# Substitutions in a minibinder against a RecG C-terminal domain-containing protein

The target is a bacterial ATP-dependent DNA helicase RecG C-terminal domain-containing protein.

Target sequence: MIKTIYQDKYNPNKTWEVTSMSHGFYLKQFICNKQFGRGLRTTREYIKSIGILDMKIITRWEEPER

Starting binder sequence: MSEAEKKRFLLRELERFARDPEAQQRILERHPGSPRMRAWVERLRALRRRPDRGAREALADELLRGARGGDTAAQLFVLHVIGPAQ

Folding the sequences together gives this model.
């Protein structure tokens, strides 16, 4: 699975972790590097519709799926 | 981040969201059958027309409890409120 951290263009304290898995996407929202709420199972289309995929990529890495 | 800090941050973001009719319309379009999304947007619109600190804080408390407790509608609403800047 591929994990990507996006950072808001105007507020660096807003970040999102998008996890791309073989069967879906998982989204976590962070404020000041602390997770805000629970993660959400979703689609790439939904994540794109919010504008997250247009934000600045800070880091990307791969982890094994379980 | 303390619960008070989370609430202050959410209150600022709710104010920004209340001034953003395009963001409001996007969440309503993404969730057209959701009376909860519509009710939250209408509460924010009403609070912009007639400010009420206690009602605004109660809305923030409700959303924080929902997002923490796994209420999917609250999580999605907060995701749009604390979404990318326009």
């Amino acid at each position: 699975m591929i994990k990507t951290i996006y950072q808001d263009k105007y507020n660096p304290n807003k970040t999102w972790e998008v996890t791309s898995m073989s069967h879906g996407f998982y989204l976590k929202q962070f404020i000041c590097n602390k997770q805000f709420g629970r993660g959400l199972r979703t689609t790439r289309e939904y994540i794109k519709s919010i504008g997250i995929l247009d934000m600045k990529i800070i880091t990307r890495w791969e982890e094994p799926e379980r | 981040m303390s619960e008070a800090e989370k609430k202050r941050f959410l209150l600022r973001e709710l104010e920004r969201f209340a001034r953003d009719p395009e963001a409001q319309q996007r969440i309503l379009e993404r969730h057209p059958g959701s009376p909860r999304m519509r009710a939250w947007v209408e509460r924010l619109r009403a609070l912009r027309r007639r400010p009420d600190r206690g009602a605004r804080e109660a809305l923030a408390d409700e959303l924080l409890r929902g997002a923490r407790g796994g209420d999917t509608a609250a999580q999605l609403f907060v995701l749009h409120v604390i979404g990318p800047a326009q």

All structures and binding changes described here are computed predictions, not measurements.

## 1. G83W

The starting binder is the first template, the design on which substitutions are made. Its loop residue G83 makes a backbone hydrogen bond to target K14. With G83W, affinity is predicted to fall sharply, so the template stays. No reliable bound arrangement emerges, perhaps because this loop has no room for tryptophan.

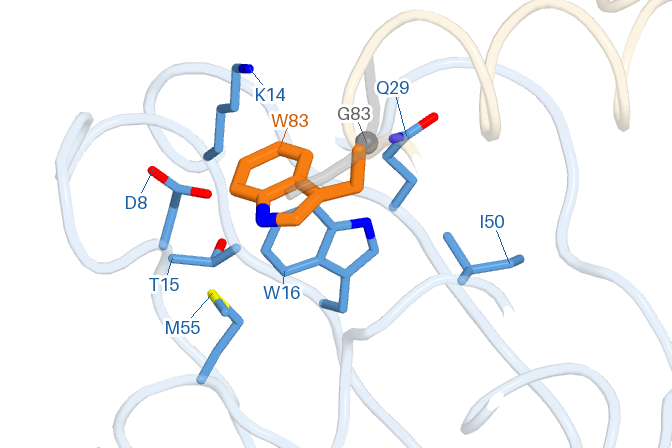
G83W laid onto the template's pose, with the old residue gray, the new one orange and target residues, including K14, W16 and I50, blue. Throughout, dashed lines are the polar contacts of just the one model drawn; the text goes by what most predictions agree on, which may be fewer bonds.

## 2. I82T

Binder I82, in helix 5, lies against target K14, Q29, I31 and F36, and its backbone bonds to Q29. With I82T in place, the binder is expected to bind better, and it becomes the template. T82 gives up that packing but adds a side-chain hydrogen bond to target Q29 and a backbone bond to K14. A small hydroxyl-bearing residue plausibly suits these polar neighbors.

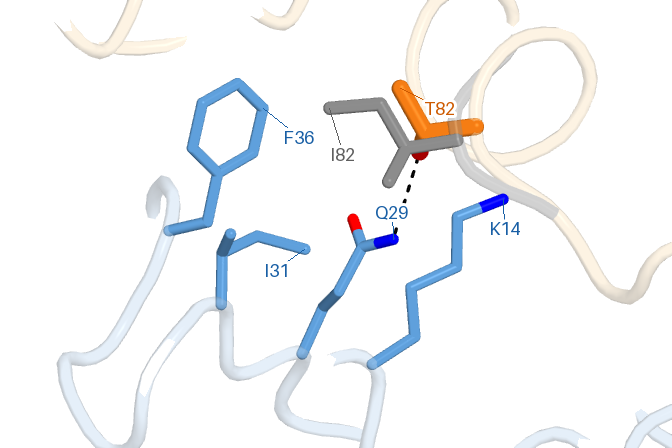
I82T beside target K14, Q29, I31 and F36.

## 3. Q75I

Binder Q75, in helix 5, hydrogen-bonds to the backbone of target R38 and G39 and rests on L40. The affinity prediction for Q75I is a steep decline from the template, so glutamine stays. The variant cannot be placed with confidence. Isoleucine's side chain has no hydrogen-bonding group, which probably leaves this stretch of target backbone without a partner.

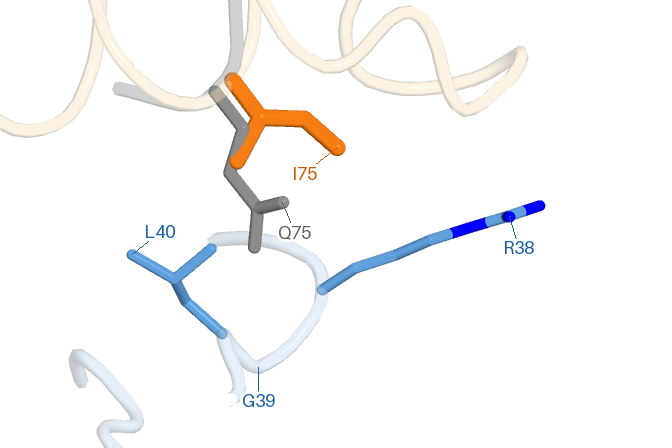
Q75I beside target R38, G39 and L40.

## 4. M1G, E5D, K6V and R68D

Near the binder's N-terminus, M1 touches target I31, K6 touches target F36, and E5 has no steady partner. In helix 4, the R68 backbone bonds to target R38. In sum, this round is a predicted improvement, and all four substitutions enter the template.

V6 now sits on target I31 and K34, D5 meets target C32, and binder F9 gains target N11, N13 and C32. G1 and D68 make only glancing contact. Closer seating of helix 1 may help, as may less positive charge near target K34 and R38, but no substitution is isolated.

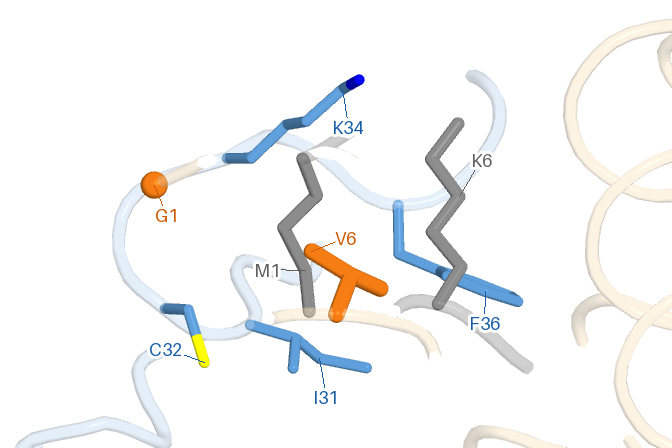
K6V and M1G beside target I31, C32, K34 and F36.

## 5. V6I, E13Q, D68E and L79F

Binder V6 touches target I31 and K34, E13 forms a salt bridge with target K14, D68 grazes target R38, and L79 in helix 5 nestles against target L27, Q29 and I50. The variant is predicted to underperform the template by a wide margin and is dropped.

I6 broadens its contacts, but the salt bridge disappears, F79 trades target I50 for W16, and binder H31 loses its hydrogen bond to target Y46. Either the lost charge pair or the bulkier ring could be responsible.

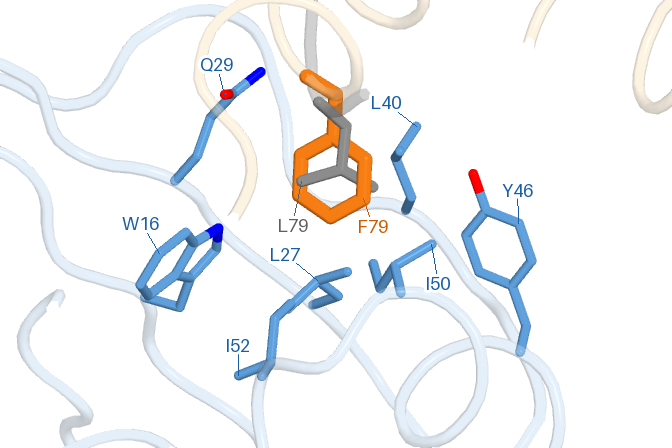
L79F among target W16, L27, Q29 and I50.

## 6. E3D

Binder E3, in helix 1, only brushes target K34. With E3D in place, modelled binding is about the same as for the template, which is retained. D3 forms a salt bridge with target K34, and binder G1 gains a backbone bond to target C32. Exposed charge pairs often add little because water competes for them, which may apply here.

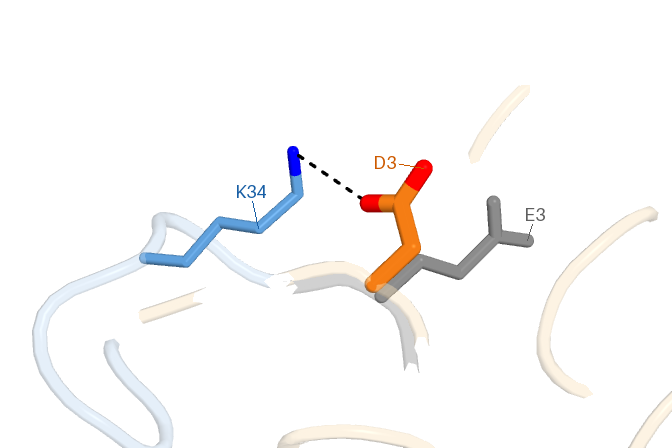
E3D beside target K34.

## 7. F9D, R30W, Q75K and L79Y

Binder F9 covers target N11, N13, K14, I31 and C32, while R30 contacts target Y46 and S49. Q75 holds the target backbone at R38, and L79 meets target L27, Q29 and I50. After these substitutions, affinity is expected to drop greatly, and none is kept. No dependable complex is predicted. Replacing a broad aromatic contact with a charge is one plausible cause among several.

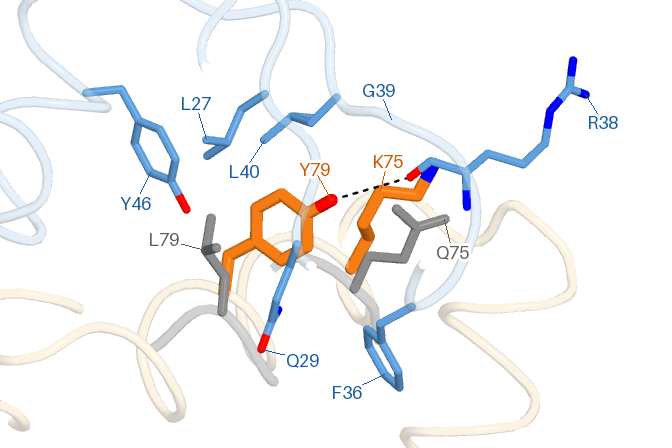
L79Y and Q75K near target L27, Q29, R38 and L40.

## 8. V6S, L64Y, L76V and V78R

Binder V6 rests on target I31 and K34, L64 and V78 on target F36, and L76 on target Y46. With these four replaced, the binder is predicted to bind far worse, so the template stands. Its placement is unresolved, but serine and arginine seem poor replacements for nonpolar packing groups.

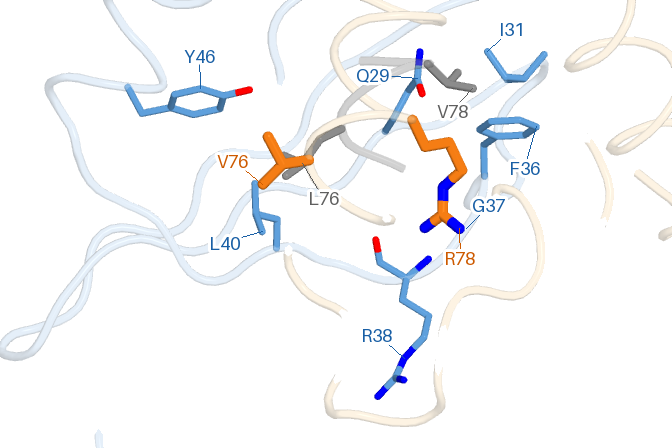
V78R and L76V near target F36, L40 and Y46.

## 9. G54A, G66L, G69Q and T82I

Of these helix 4 glycines, only G69 reaches the target, skimming R38. Binder T82 hydrogen-bonds to target K14 and Q29. Computed affinity shows no real departure from the template, which stays.

A54 and L66 make no steady contact, while I82 exchanges the hydrogen bonds for packing against target K14 and I31. Reversing round 2 thus carries no clear cost in this setting, possibly because other contacts compensate, such as binder H80 on target I50.

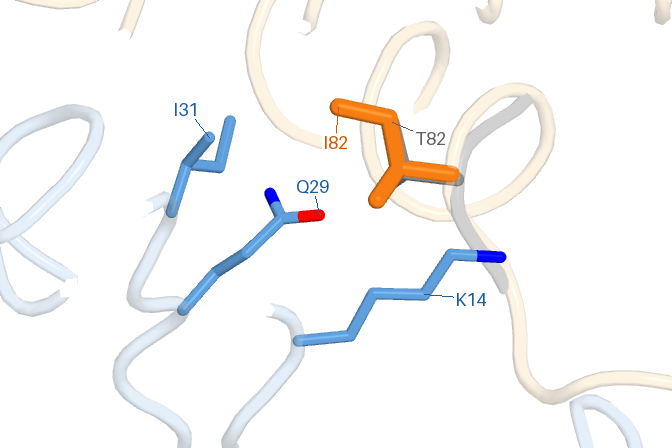
T82I beside target K14, Q29 and I31.

## 10. L63V, A67Y, L76E and G83W

Binder A67 leans on target F36, which L63 just reaches. L76 lies on target Y46, and G83 lightly touches target K14, W16 and I50. The round amounts to a large predicted setback and is discarded. No trustworthy arrangement appears. G83W was damaging alone in round 1 and may suffice here, so the other substitutions cannot be judged.

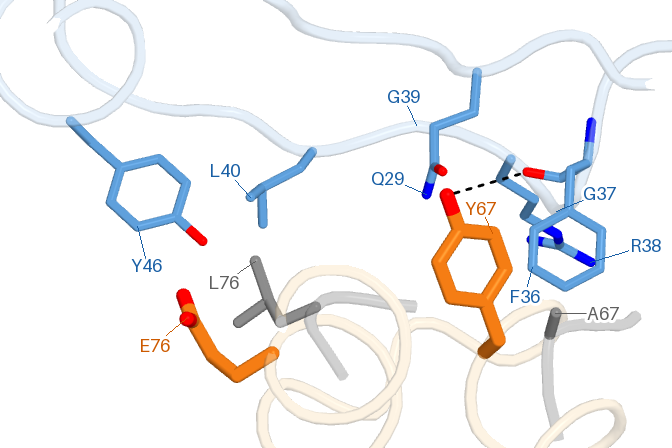
A67Y and L76E near target F36, R38, L40 and Y46.

## 11. E3D, L64M, G66L and G83A

Binder L64 packs against target F36, and G66 has no steady partner. E3 grazes target K34, as G83 does target K14, W16 and I50. The substituted binder is predicted to outbind the template and replaces it.

D3 pairs with target K34, A83 remains a light contact, and L66 stays clear. M64 keeps target F36, now joined by binder V6 and L10. Fuller enclosure of that ring may explain the gain. E3D alone was neutral, so it is unlikely to be the sole cause.

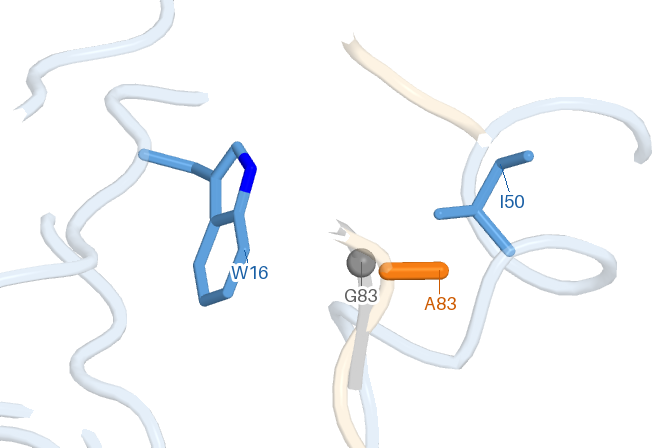
G83A beside target W16 and I50.

## 12. F9A, A67R, V78A and L79I

Binder F9 spans the target patch around K14 and I31, A67 and V78 touch target F36, and L79 touches target L27 and I50. With these substitutions, predicted binding is much weaker than for the template, which is kept.

A9 retains only faint contact, R67 approaches the like charge of target K34, and I79 moves to target W16. Binder H31 also leaves target Y46. Lost packing and charge repulsion probably combine.

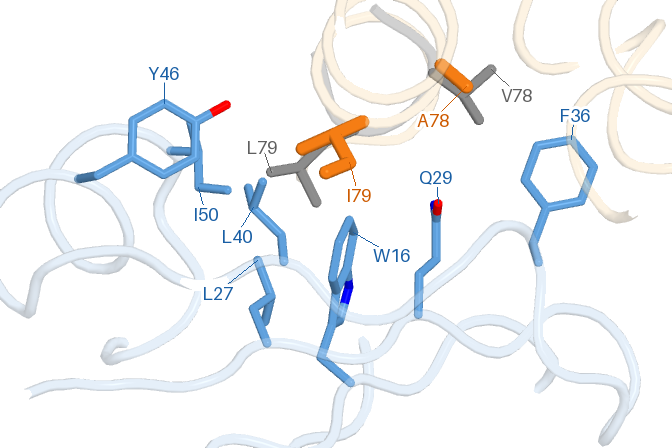
L79I and V78A near target W16, L27, F36 and I50.

## 13. G1A, L10A, R16L and M64A

Binder G1 shares a backbone hydrogen bond with target C32, L10 and M64 contact target F36, and R16 sits near the similarly charged target K14. With all four changed, affinity is expected to decrease, and the template stays.

A1 rests on target C32, but binder positions 6, 10 and 64 lose all or most of their contact with target F36. Uncovering that ring likely outweighs any relief of repulsion.

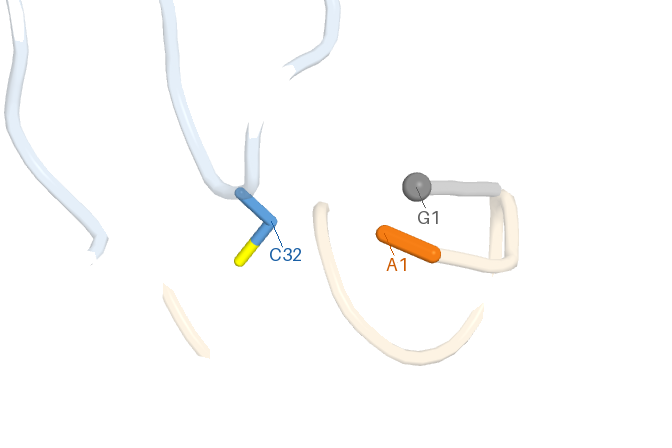
G1A beside target C32.

## 14. F9I, R16K, V78P and L79F

Binder F9 spreads over target K14, I31 and their neighbors, with R16 near that lysine. V78 touches target F36, and L79 target L27 and I50. Carrying these substitutions, the binder is predicted to bind much worse and is set aside.

The binder shifts on the target: I9 keeps only target I31, F79 moves to target K14, I31 and F36, and binder E13 and H31 lose their polar bonds. Proline may distort helix 5, though its effect is not isolated.

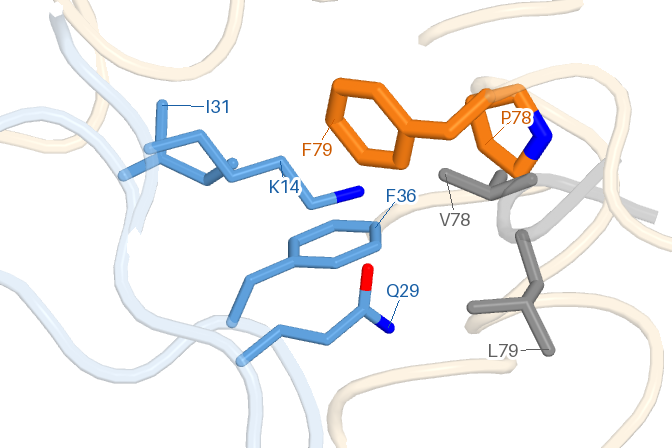
L79F and V78P near target K14, Q29, I31 and F36, with the old binder laid onto the new pose.

## 15. L63I, G70K, V78E and A85V

Binder V78 presses on target F36, while L63, G70 and A85 skim target F36, R38 and D8, respectively. The affinity forecast is a large decline from the template, so nothing carries forward. No binding geometry is well supported. A carboxylate beside target F36 is a likely liability, and lysine near target R38 could add repulsion.

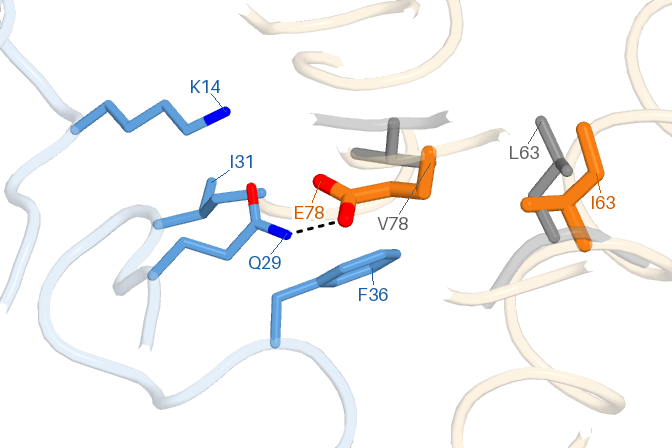
V78E and L63I near target K14, Q29, I31 and F36.

## 16. R30N

Binder R30, in helix 2, lies along target Y46 and hydrogen-bonds to S49. R30N is predicted to be a neutral change and is not adopted. N30 has no lasting target contact, which suggests that the arginine's interactions contribute little.

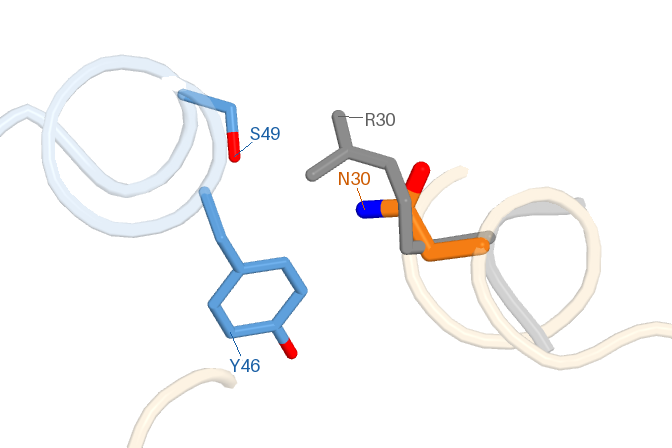
R30N beside target Y46 and S49.

## 17. E13A, R16V, L79A and Q86M

Binder E13 pairs with target K14, with binder R16 nearby. L79 contacts target L27 and I50, and Q86 brushes the latter. In the prediction, this variant falls far short of the template and is dropped.

A13, V16 and M86 have no steady partners, A79 meets only target W16, and binder H31 leaves target Y46. As in round 5, the salt bridge and leucine go together, so either loss could be responsible.

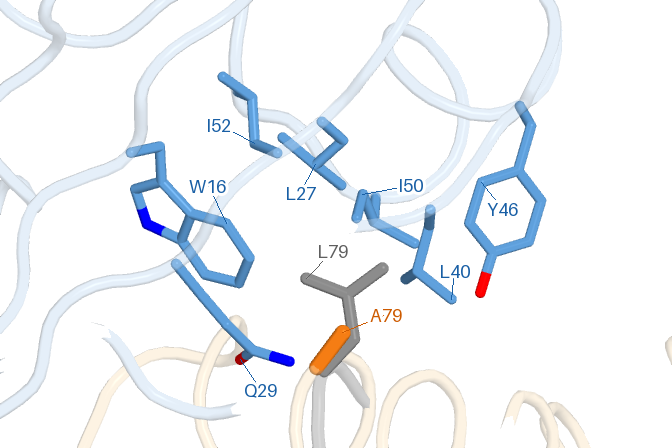
L79A among target W16, L27, Y46 and I50.

## 18. T72I

Binder T72, in helix 5, scarcely reaches target L40. With T72I in place, computed binding is about the same as for the template, so threonine stays. I72 does pack against target L40, and the contacts do not explain why this brings no gain.

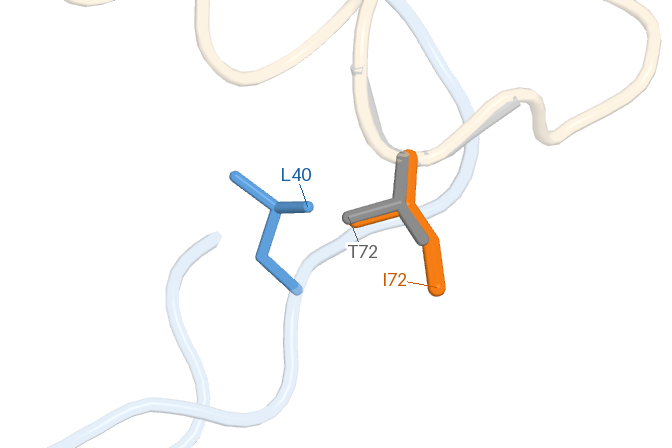
T72I beside target L40.

## The resulting design and the target's preferences

The best design is the template from round 11, predicted to bind far better than the start, with a confidently modelled interface. It carries M1G, E3D, E5D, K6V, L64M, G66L, R68D, I82T and G83A.

Final binder sequence: GSDADVKRFLLRELERFARDPEAQQRILERHPGSPRMRAWVERLRALRRRPDRGAREALADELMRLADGGDTAAQLFVLHVTAPAQ

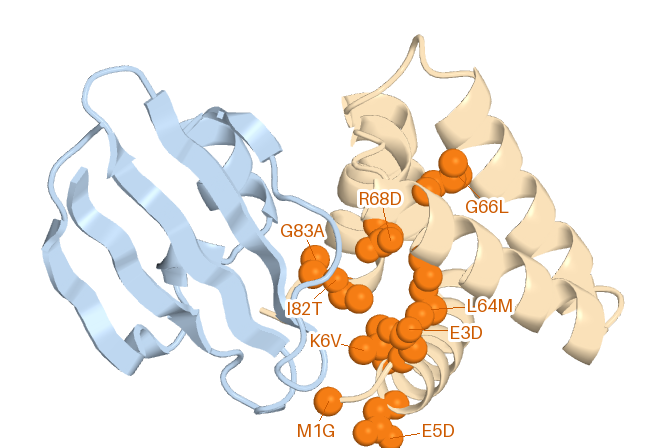
The whole final complex, with the target pale blue, the binder pale orange and side chains that differ from the start as orange spheres.

The predictions favor nonpolar cover for target F36, supplied by binder V6, L10, M64, A67 and V78. They also favor keeping the binder's aromatic F9 over target K14 and I31, leucine at 76 on target L40 and Y46, and leucine at 79 on target L27 and I50. These preferences are inferred from grouped substitutions.

Among polar contacts, the clearest case is binder Q75, whose amide bonds to the target backbone. Acidic E13 opposite target K14 and H31 opposite target Y46 also appear worth keeping. Threonine at binder position 82 suits target Q29, although isoleucine can serve, and positions 3, 30 and 72 tolerate the single substitutions tried.

The predictions argue against a bulky residue at binder position 83, where glycine or alanine fits, and against isoleucine at 75. More tentatively, they disfavor charge or proline at 78, reshaping L79, and trimming F9 or the side chains around target F36.